User: A lone cysteine sits on a strand in the site this minibinder covers. The target is the NADH:ubiquinone oxidoreductase intermediate-associated protein 30 domain-containing protein from Paraglaciecola, possibly just one domain of it.

Target sequence: MNLFKINENDSWQSVNDGVMGGVSKSQLSHVDKLAVFSGHVSLENNGGFASVNRRVFVSNVRDETQVSIRVMGDGKRYQFRLKAASEKGAPSYGVGFTTEANEWQTFHFKLSEFKATLRGKKVLDAPPLNWLEVKQLGFLISDRQEGDFCLLIDSITLDE

Starting binder, 64 residues: NNMTEKEKAREAIRRIMLKNLEVLKELGVKKEYRELKSFLKKGKYSFAIIGKYMTFIAEVEQSQ

A model of the two together, with the target as the first chain:
Amino acid sequence: MNLFKINENDSWQSVNDGVMGGVSKSQLSHVDKLAVFSGHVSLENNGGFASVNRRVFVSNVRDETQVSIRVMGDGKRYQFRLKAASEKGAPSYGVGFTTEANEWQTFHFKLSEFKATLRGKKVLDAPPLNWLEVKQLGFLISDRQEGDFCLLIDSITLDE
Amino acid sequence: NNMTEKEKAREAIRRIMLKNLEVLKELGVKKEYRELKSFLKKGKYSFAIIGKYMTFIAEVEQSQ
Repeated sequence: MNLFKINENDSWQSVNDGVMGGVSKSQLSHVDKLAVFSGHVSLENNGGFASVNRRVFVSNVRDETQVSIRVMGDGKRYQFRLKAASEKGAPSYGVGFTTEANEWQTFHFKLSEFKATLRGKKVLDAPPLNWLEVKQLGFLISDRQEGDFCLLIDSITLDE
Repeated sequence: NNMTEKEKAREAIRRIMLKNLEVLKELGVKKEYRELKSFLKKGKYSFAIIGKYMTFIAEVEQSQ
């Protein structure tokens, strides 16, 4: 199942550290058949993250199914994130991946590899995430990686 | 296929920089257009350059 189609109506939303007073910026743009997650991370005002997310609808998928992402990065570290609920205060789930600059890489993740966080803090006893409960996916950069960043996204697929 | 995987990656970066150059021209921002054109002419393709100009383009479009 393809969780990402290039040339669909753009429904990506930037969610950055402005909610905590930060000044980081990000956007997702489409160029040819690629999504481009780009922006600038600032550490000013206790900031230090940028993210983009979108809604998804997942059906007919077992929880043992892995998700694969095909990306090309700038050598920085990113997270792929999933969220089951949209209500404030619910945890989201993330898995990190390290890019090698200028190289296409495919990463494969099981749901068990995703770590729950709430307001940036780990939640060790969060309920297991199920694919049918996933309502949003996204990408995040943090870890005090100040500066301009860029991640090219070719595909996000559920491997059956 | 005449291109290596490294050459294909570099071409993808170049294509994105070219698209940004087209947008800068349409926006009429001469300084940034010349800067990006110079990077392209020199063969300096990087993700930092993509990030910089995409952020700038987003800011200009938001202010219009």

Reply: That cysteine is the target's C150, and the binder meets the site with helices 1 and 3. All structures and outcomes here are computed predictions, not assay measurements. Each candidate is compared with the baseline, the best design so far.

User: The binder's I50 rests against C150. Should I50K go into affinity maturation?

Reply: No; it is predicted to undermine binding severely, and the model cannot place the binder reliably. A charged lysine probably suits this nonpolar spot poorly.

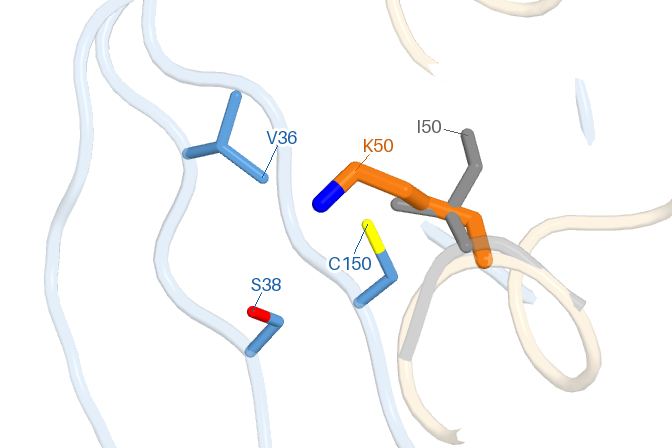
I50K near target V36, S38 and C150, with the old side chain gray, the new one orange and target residues blue. Here and below, any dashes link polar atoms that lie close in one sampled model; the text counts only contacts that most of the models share.

User: A58 only grazes the target's Q27. How is binding affected by A58H?

Reply: It isn't, really, in the prediction. Histidine leans on Q27, but that contact apparently adds little, so alanine stays.

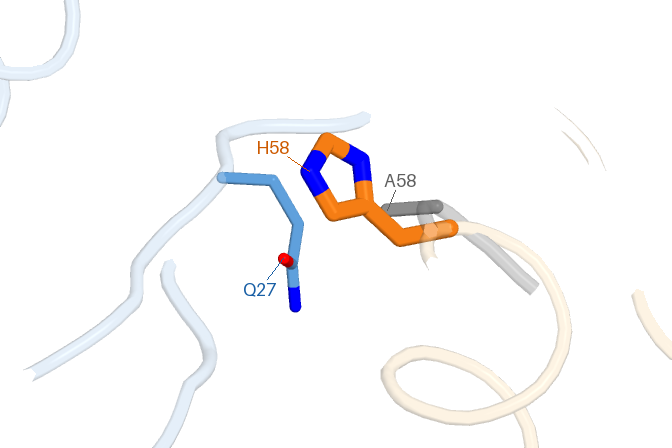
A58H beside target Q27.

User: R15 forms a salt bridge with the target's D32, while F47 lies against its M72, G73, D74, C150 and L152. Would R15E/F47Y outcompete the baseline?

Reply: No, it is predicted to lose, and no dependable pose emerges. Glutamate could repel D32, or tyrosine's hydroxyl could crowd the site; this pair cannot tell us which.

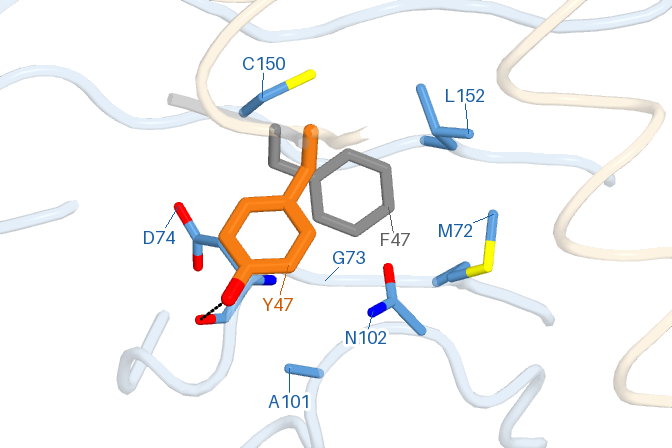
F47Y among target M72, G73, D74, N102, C150 and L152.

User: E59 has a salt bridge to the target's K25. What would you anticipate from E59T?

Reply: Essentially no change in predicted binding. Threonine hardly reaches K25, while the binder's F47 picks up target N102. The bridge seems dispensable, though with nothing gained overall, E59 remains.

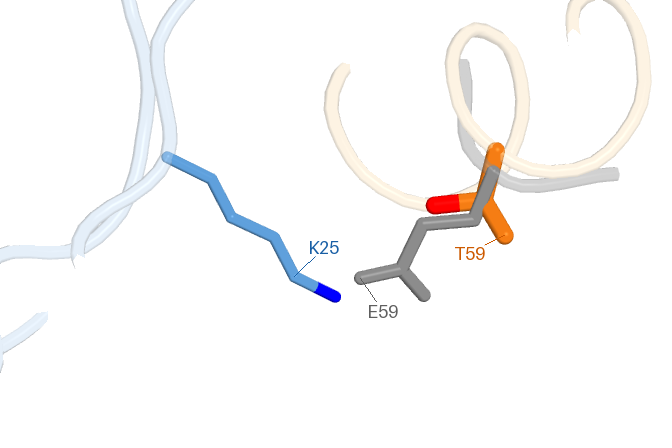
E59T beside target K25.

User: T55 hydrogen-bonds to the target's Q27. Is T55I worth taking into maturation?

Reply: No; predicted binding falls sharply, leaving the pose uncertain. Isoleucine branches like threonine but is larger and lacks the hydroxyl, so it probably leaves Q27 without a partner.

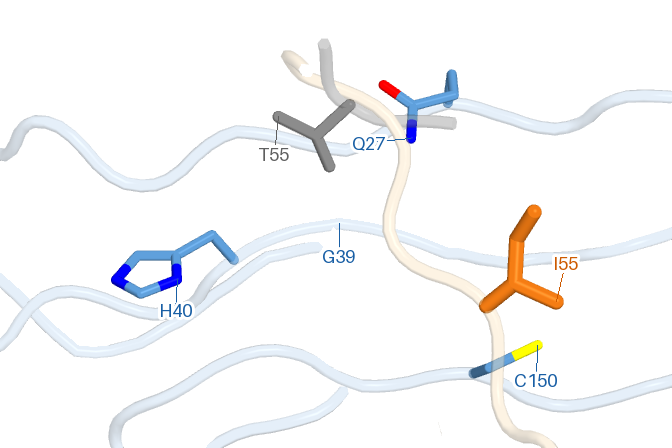
T55I laid onto the earlier design's pose, near target Q27, G39, H40 and C150.

User: G51 skims the target's S38, G39 and D148 to C150, and F47 covers the patch around M72. What does F47Y/G51D do to binding?

Reply: It lowers predicted binding, with no trustworthy pose. Aspartate may lack room or repel D148. However, F47Y appears in both this setback and the earlier pair, so blame remains unassigned.

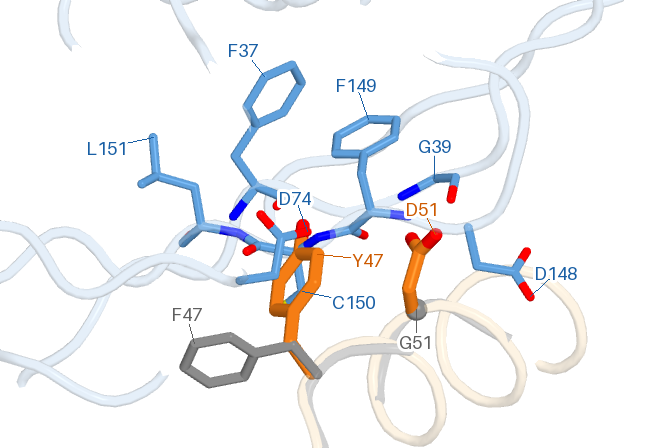
F47Y/G51D laid onto the earlier design's pose, near target G39, D74, D148, F149 and C150.

User: A9 touches the target's M72, and T55 bonds to its Q27. Would A9M/T55Y beat the baseline?

Reply: No, the prediction has it losing, without a settled placement. Both substitutions add bulk where a small residue makes contact, and either might hold the surfaces apart.

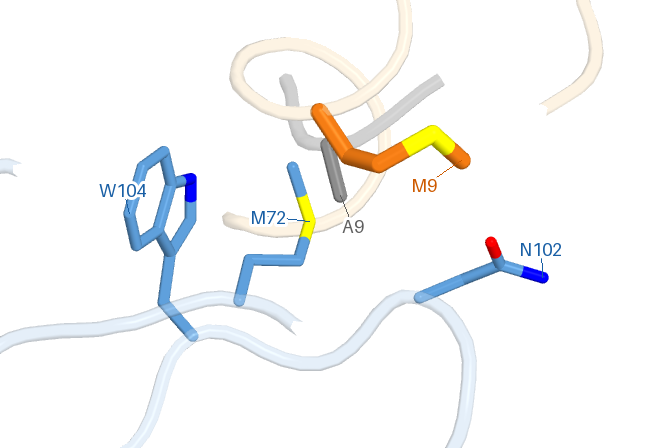
A9M near target M72, N102 and W104.

User: M54 lies across the target's S29, V36 and S38, next to the T55 bond with Q27. What would you expect from M54Q/T55N?

Reply: An improvement in predicted binding, making this the new baseline. Q54 hydrogen-bonds to S29 and keeps contact with V36. N55 bonds to Q27, D148 and the backbone of G39, nestling against that glycine. The binder's I13 also reaches M72. Amides can both donate and accept hydrogen bonds, which likely suits this polar stretch, though the credit belongs to the pair.

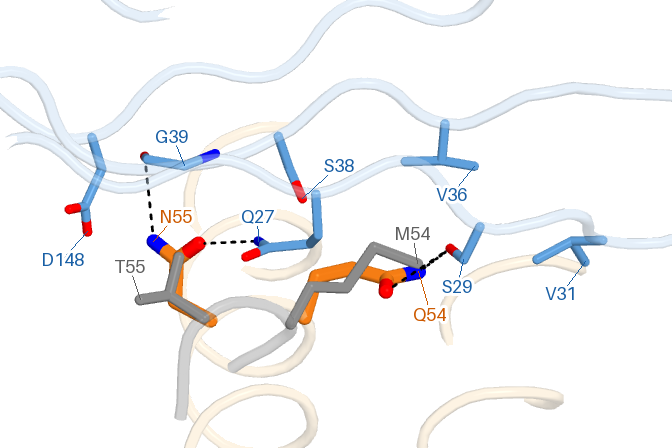
M54Q/T55N against target Q27, S29, V36, S38, G39 and D148.

User: With A9 on the target's M72 and I50 on its C150, should A9I/I50R advance?

Reply: No; it is predicted to damage binding badly, and the docking becomes unreliable. Arginine repeats the positive charge that fared poorly as I50K, although a bulkier residue at 9 may contribute.

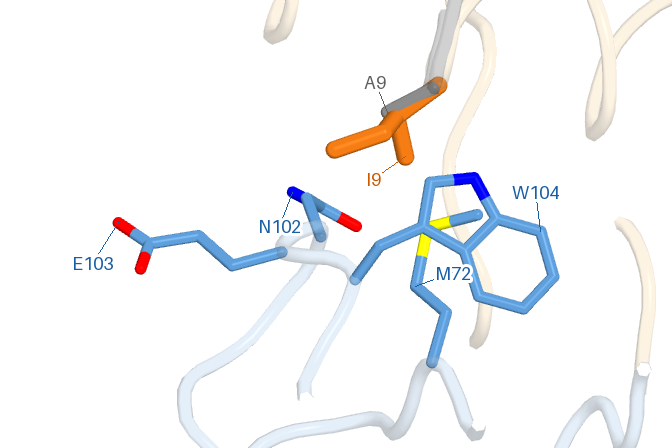
A9I laid onto the earlier design's pose, near target M72, N102, E103 and W104.

User: N55 bonds to the target's Q27, G39 and D148, and E59 pairs with its K25. How does binding respond to N55H/E59Q?

Reply: Very negatively, by prediction, with no clear pose. Since E59T was tolerated earlier, suspicion falls on histidine, whose ring may not fit asparagine's bonding geometry. The pair doesn't isolate it, though.

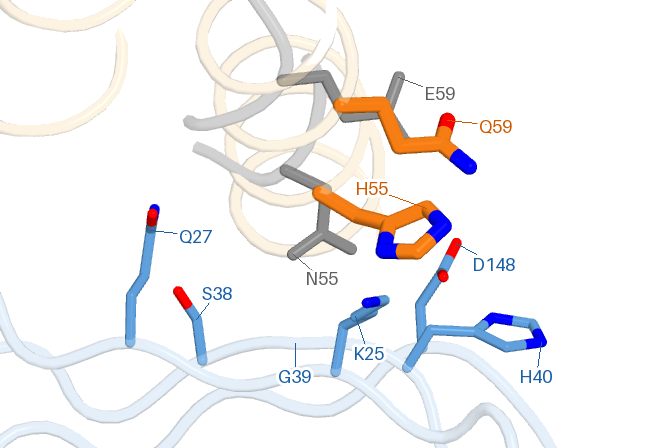
N55H/E59Q near target K25, Q27, S38, G39 and D148.

User: Would N55S alone, at that same junction of Q27, G39 and D148, outcompete the baseline?

Reply: No, it is expected to lose heavily, and its position on the target is unresolved. Polarity alone seems insufficient: serine is probably too short to span asparagine's partners. Threonine did serve here, but in the starting design, alongside M54.

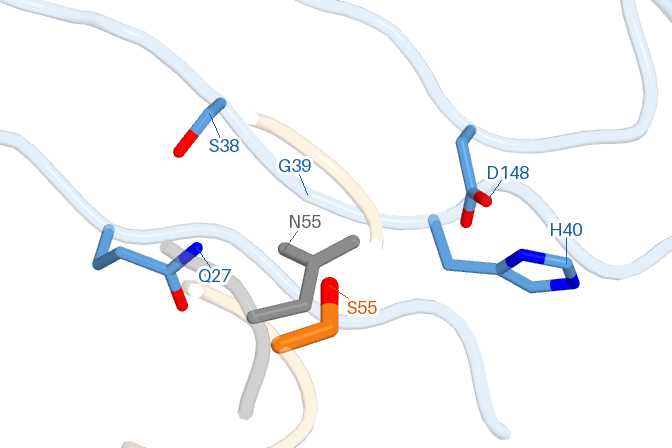
N55S near target Q27, S38, G39, H40 and D148.

User: R15 pairs with the target's D32, and F47 contacts its M72, G73, D74, N102, C150 and L152. What do you anticipate for R15K/F47K?

Reply: A steep decline in predicted binding, with no convincing complex. R15K preserves the charge, whereas F47K puts a charge onto a largely nonpolar patch despite nearby D74. That makes F47K the likelier cause, though unproven.

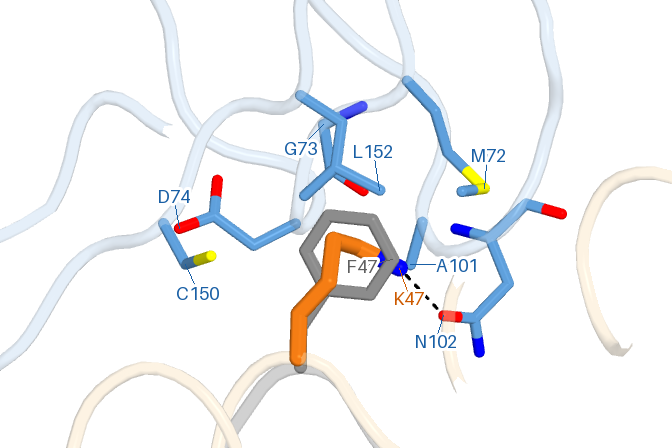
F47K among target M72, G73, D74, N102, C150 and L152.

User: I16 sits on the target's V31, V36 and L152, and I50 on its C150. Does I16T/I50V belong in the maturation round?

Reply: No; the modelled loss of binding is large, and the pose is in doubt. Both substitutions shrink hydrophobic side chains, and threonine adds polarity, so the pair probably leaves this greasy surface underfilled.

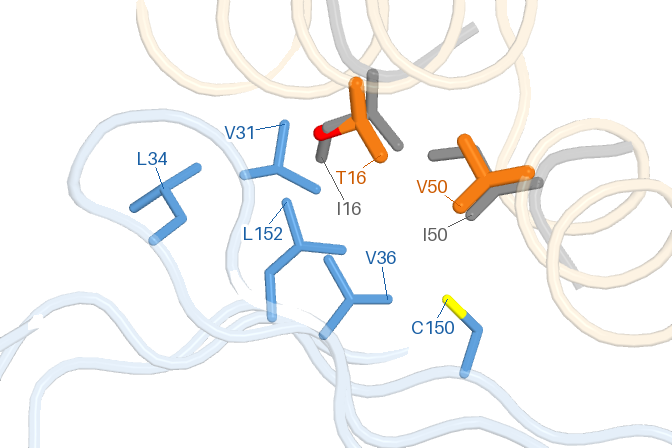
I16T/I50V facing target V31, L34, V36, C150 and L152.

User: I13 touches the target's M72, while N20 has no lasting contact. How is binding affected by I13M/N20F?

Reply: Positively, in the prediction, and this becomes the baseline. F20 settles against V31, while M13 only brushes M72, N102 and L152. Elsewhere, I16 gains target L34, and Q54 trades its S29 bond for bonds to S38 and the V36 backbone. N55 loses its D148 bond and its packing against G39. Extra hydrophobic coverage of V31 may explain the gain, but neither substitution is tested alone.

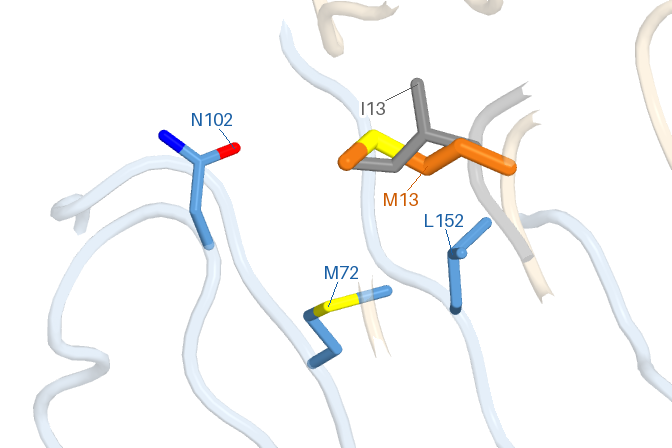
I13M near target M72, N102 and L152.

User: Given M13's light touch on M72, N102 and L152, would M13G outcompete the baseline?

Reply: No, it is predicted to lose. Glycine keeps no stable contact, although N55 regains its packing against G39. Even loose coverage may matter here, and glycine can also destabilize a helix.

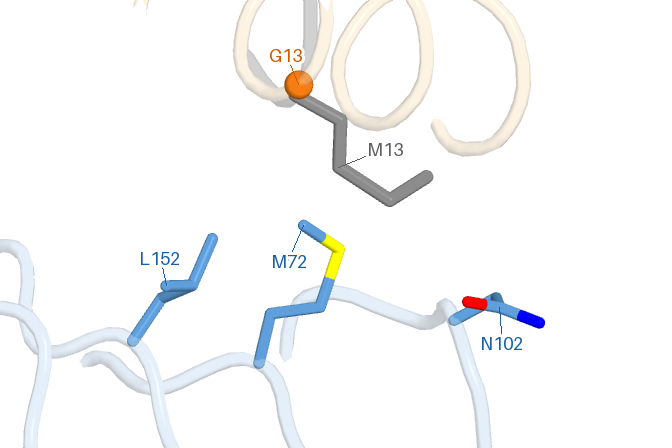
M13G near target M72, N102 and L152.

User: I16 meets the target's V31, L34, V36 and L152, and K19 lies against its V31 and D32. What would you expect of I16Y/K19S?

Reply: A large decline in predicted binding, with no reliable arrangement of the two proteins. Tyrosine may overfill the space isoleucine occupies, while serine gives up lysine's reach and its charge near D32. Either could be responsible.

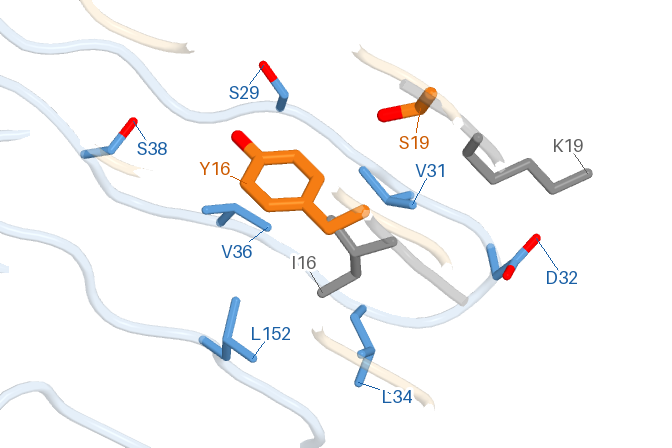
I16Y/K19S near target V31, D32, L34, V36 and L152.

User: F47 still spans the target's M72, G73, D74, N102, C150 and L152. Should F47V go into maturation?

Reply: Yes; it is predicted to boost binding greatly and becomes the baseline. Valine keeps the packing on M72, G73, D74, C150 and L152, and makes a backbone hydrogen bond with N102. M13 now rests properly on M72 and N102, and I50 shifts from C150 to L152. A compact nonpolar residue may let the helices seat more snugly, consistent with the poor showing of candidates carrying tyrosine or lysine here.

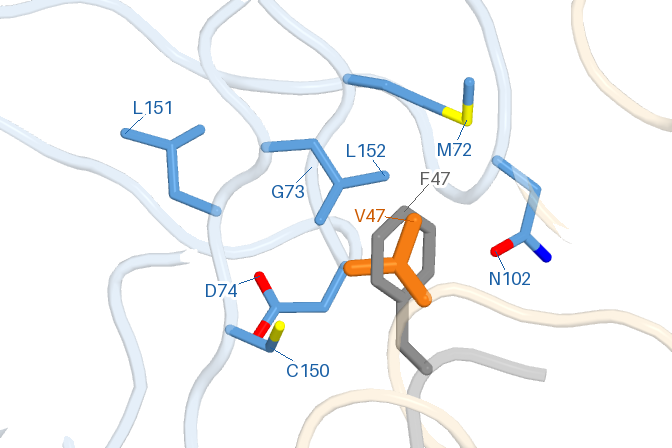
F47V among target M72, G73, D74, N102, C150 and L152.

User: Which design comes out best overall?

Reply: The one carrying I13M/N20F/F47V/M54Q/T55N. It is predicted to bind far better than the start, with a confidently modelled interface.

Final sequence: NNMTEKEKAREAMRRIMLKFLEVLKELGVKKEYRELKSFLKKGKYSVAIIGKYQNFIAEVEQSQ

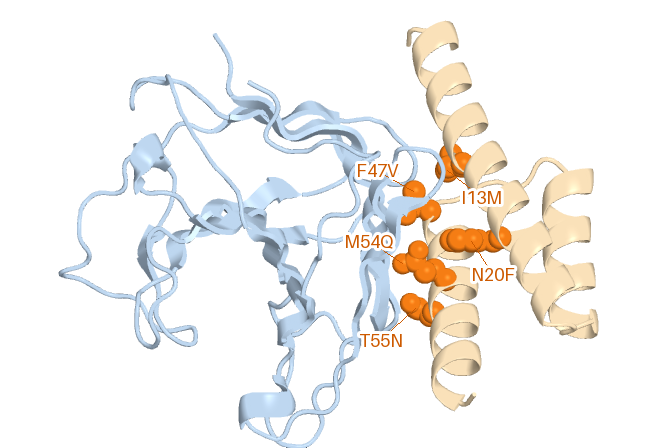
The final complex, with the target pale blue, the binder pale orange and side chains that differ from the start as orange spheres.

User: So what does this target want from a binder?

Reply: The predictions favor close hydrophobic coverage beside a precise polar patch. On helix 3, that means compact V47 over the target's M72, C150 and L152, with I50 also on L152. On helix 1, M13 covers target M72 and N102, I16 fits against V31, L34 and L152, and K19 and F20 flank V31. Small A9 and A12 meet M72 and W104, respectively.

For the polar patch, the predictions favor the amides Q54 and N55, which between them bond to the target's Q27, S38 and the backbones of V36 and G39. At the edges, binder E5 pairs with target R70 and R15 touches D32, though neither is tested alone. Positions 58 and 59 appear tolerant.

The clearest things to avoid are lysine at 50, isoleucine or serine at 55, and glycine at 13. Paired substitutions also caution, less firmly, against extra bulk at 9, threonine or tyrosine at 16, tyrosine or lysine at 47, and aspartate at 51.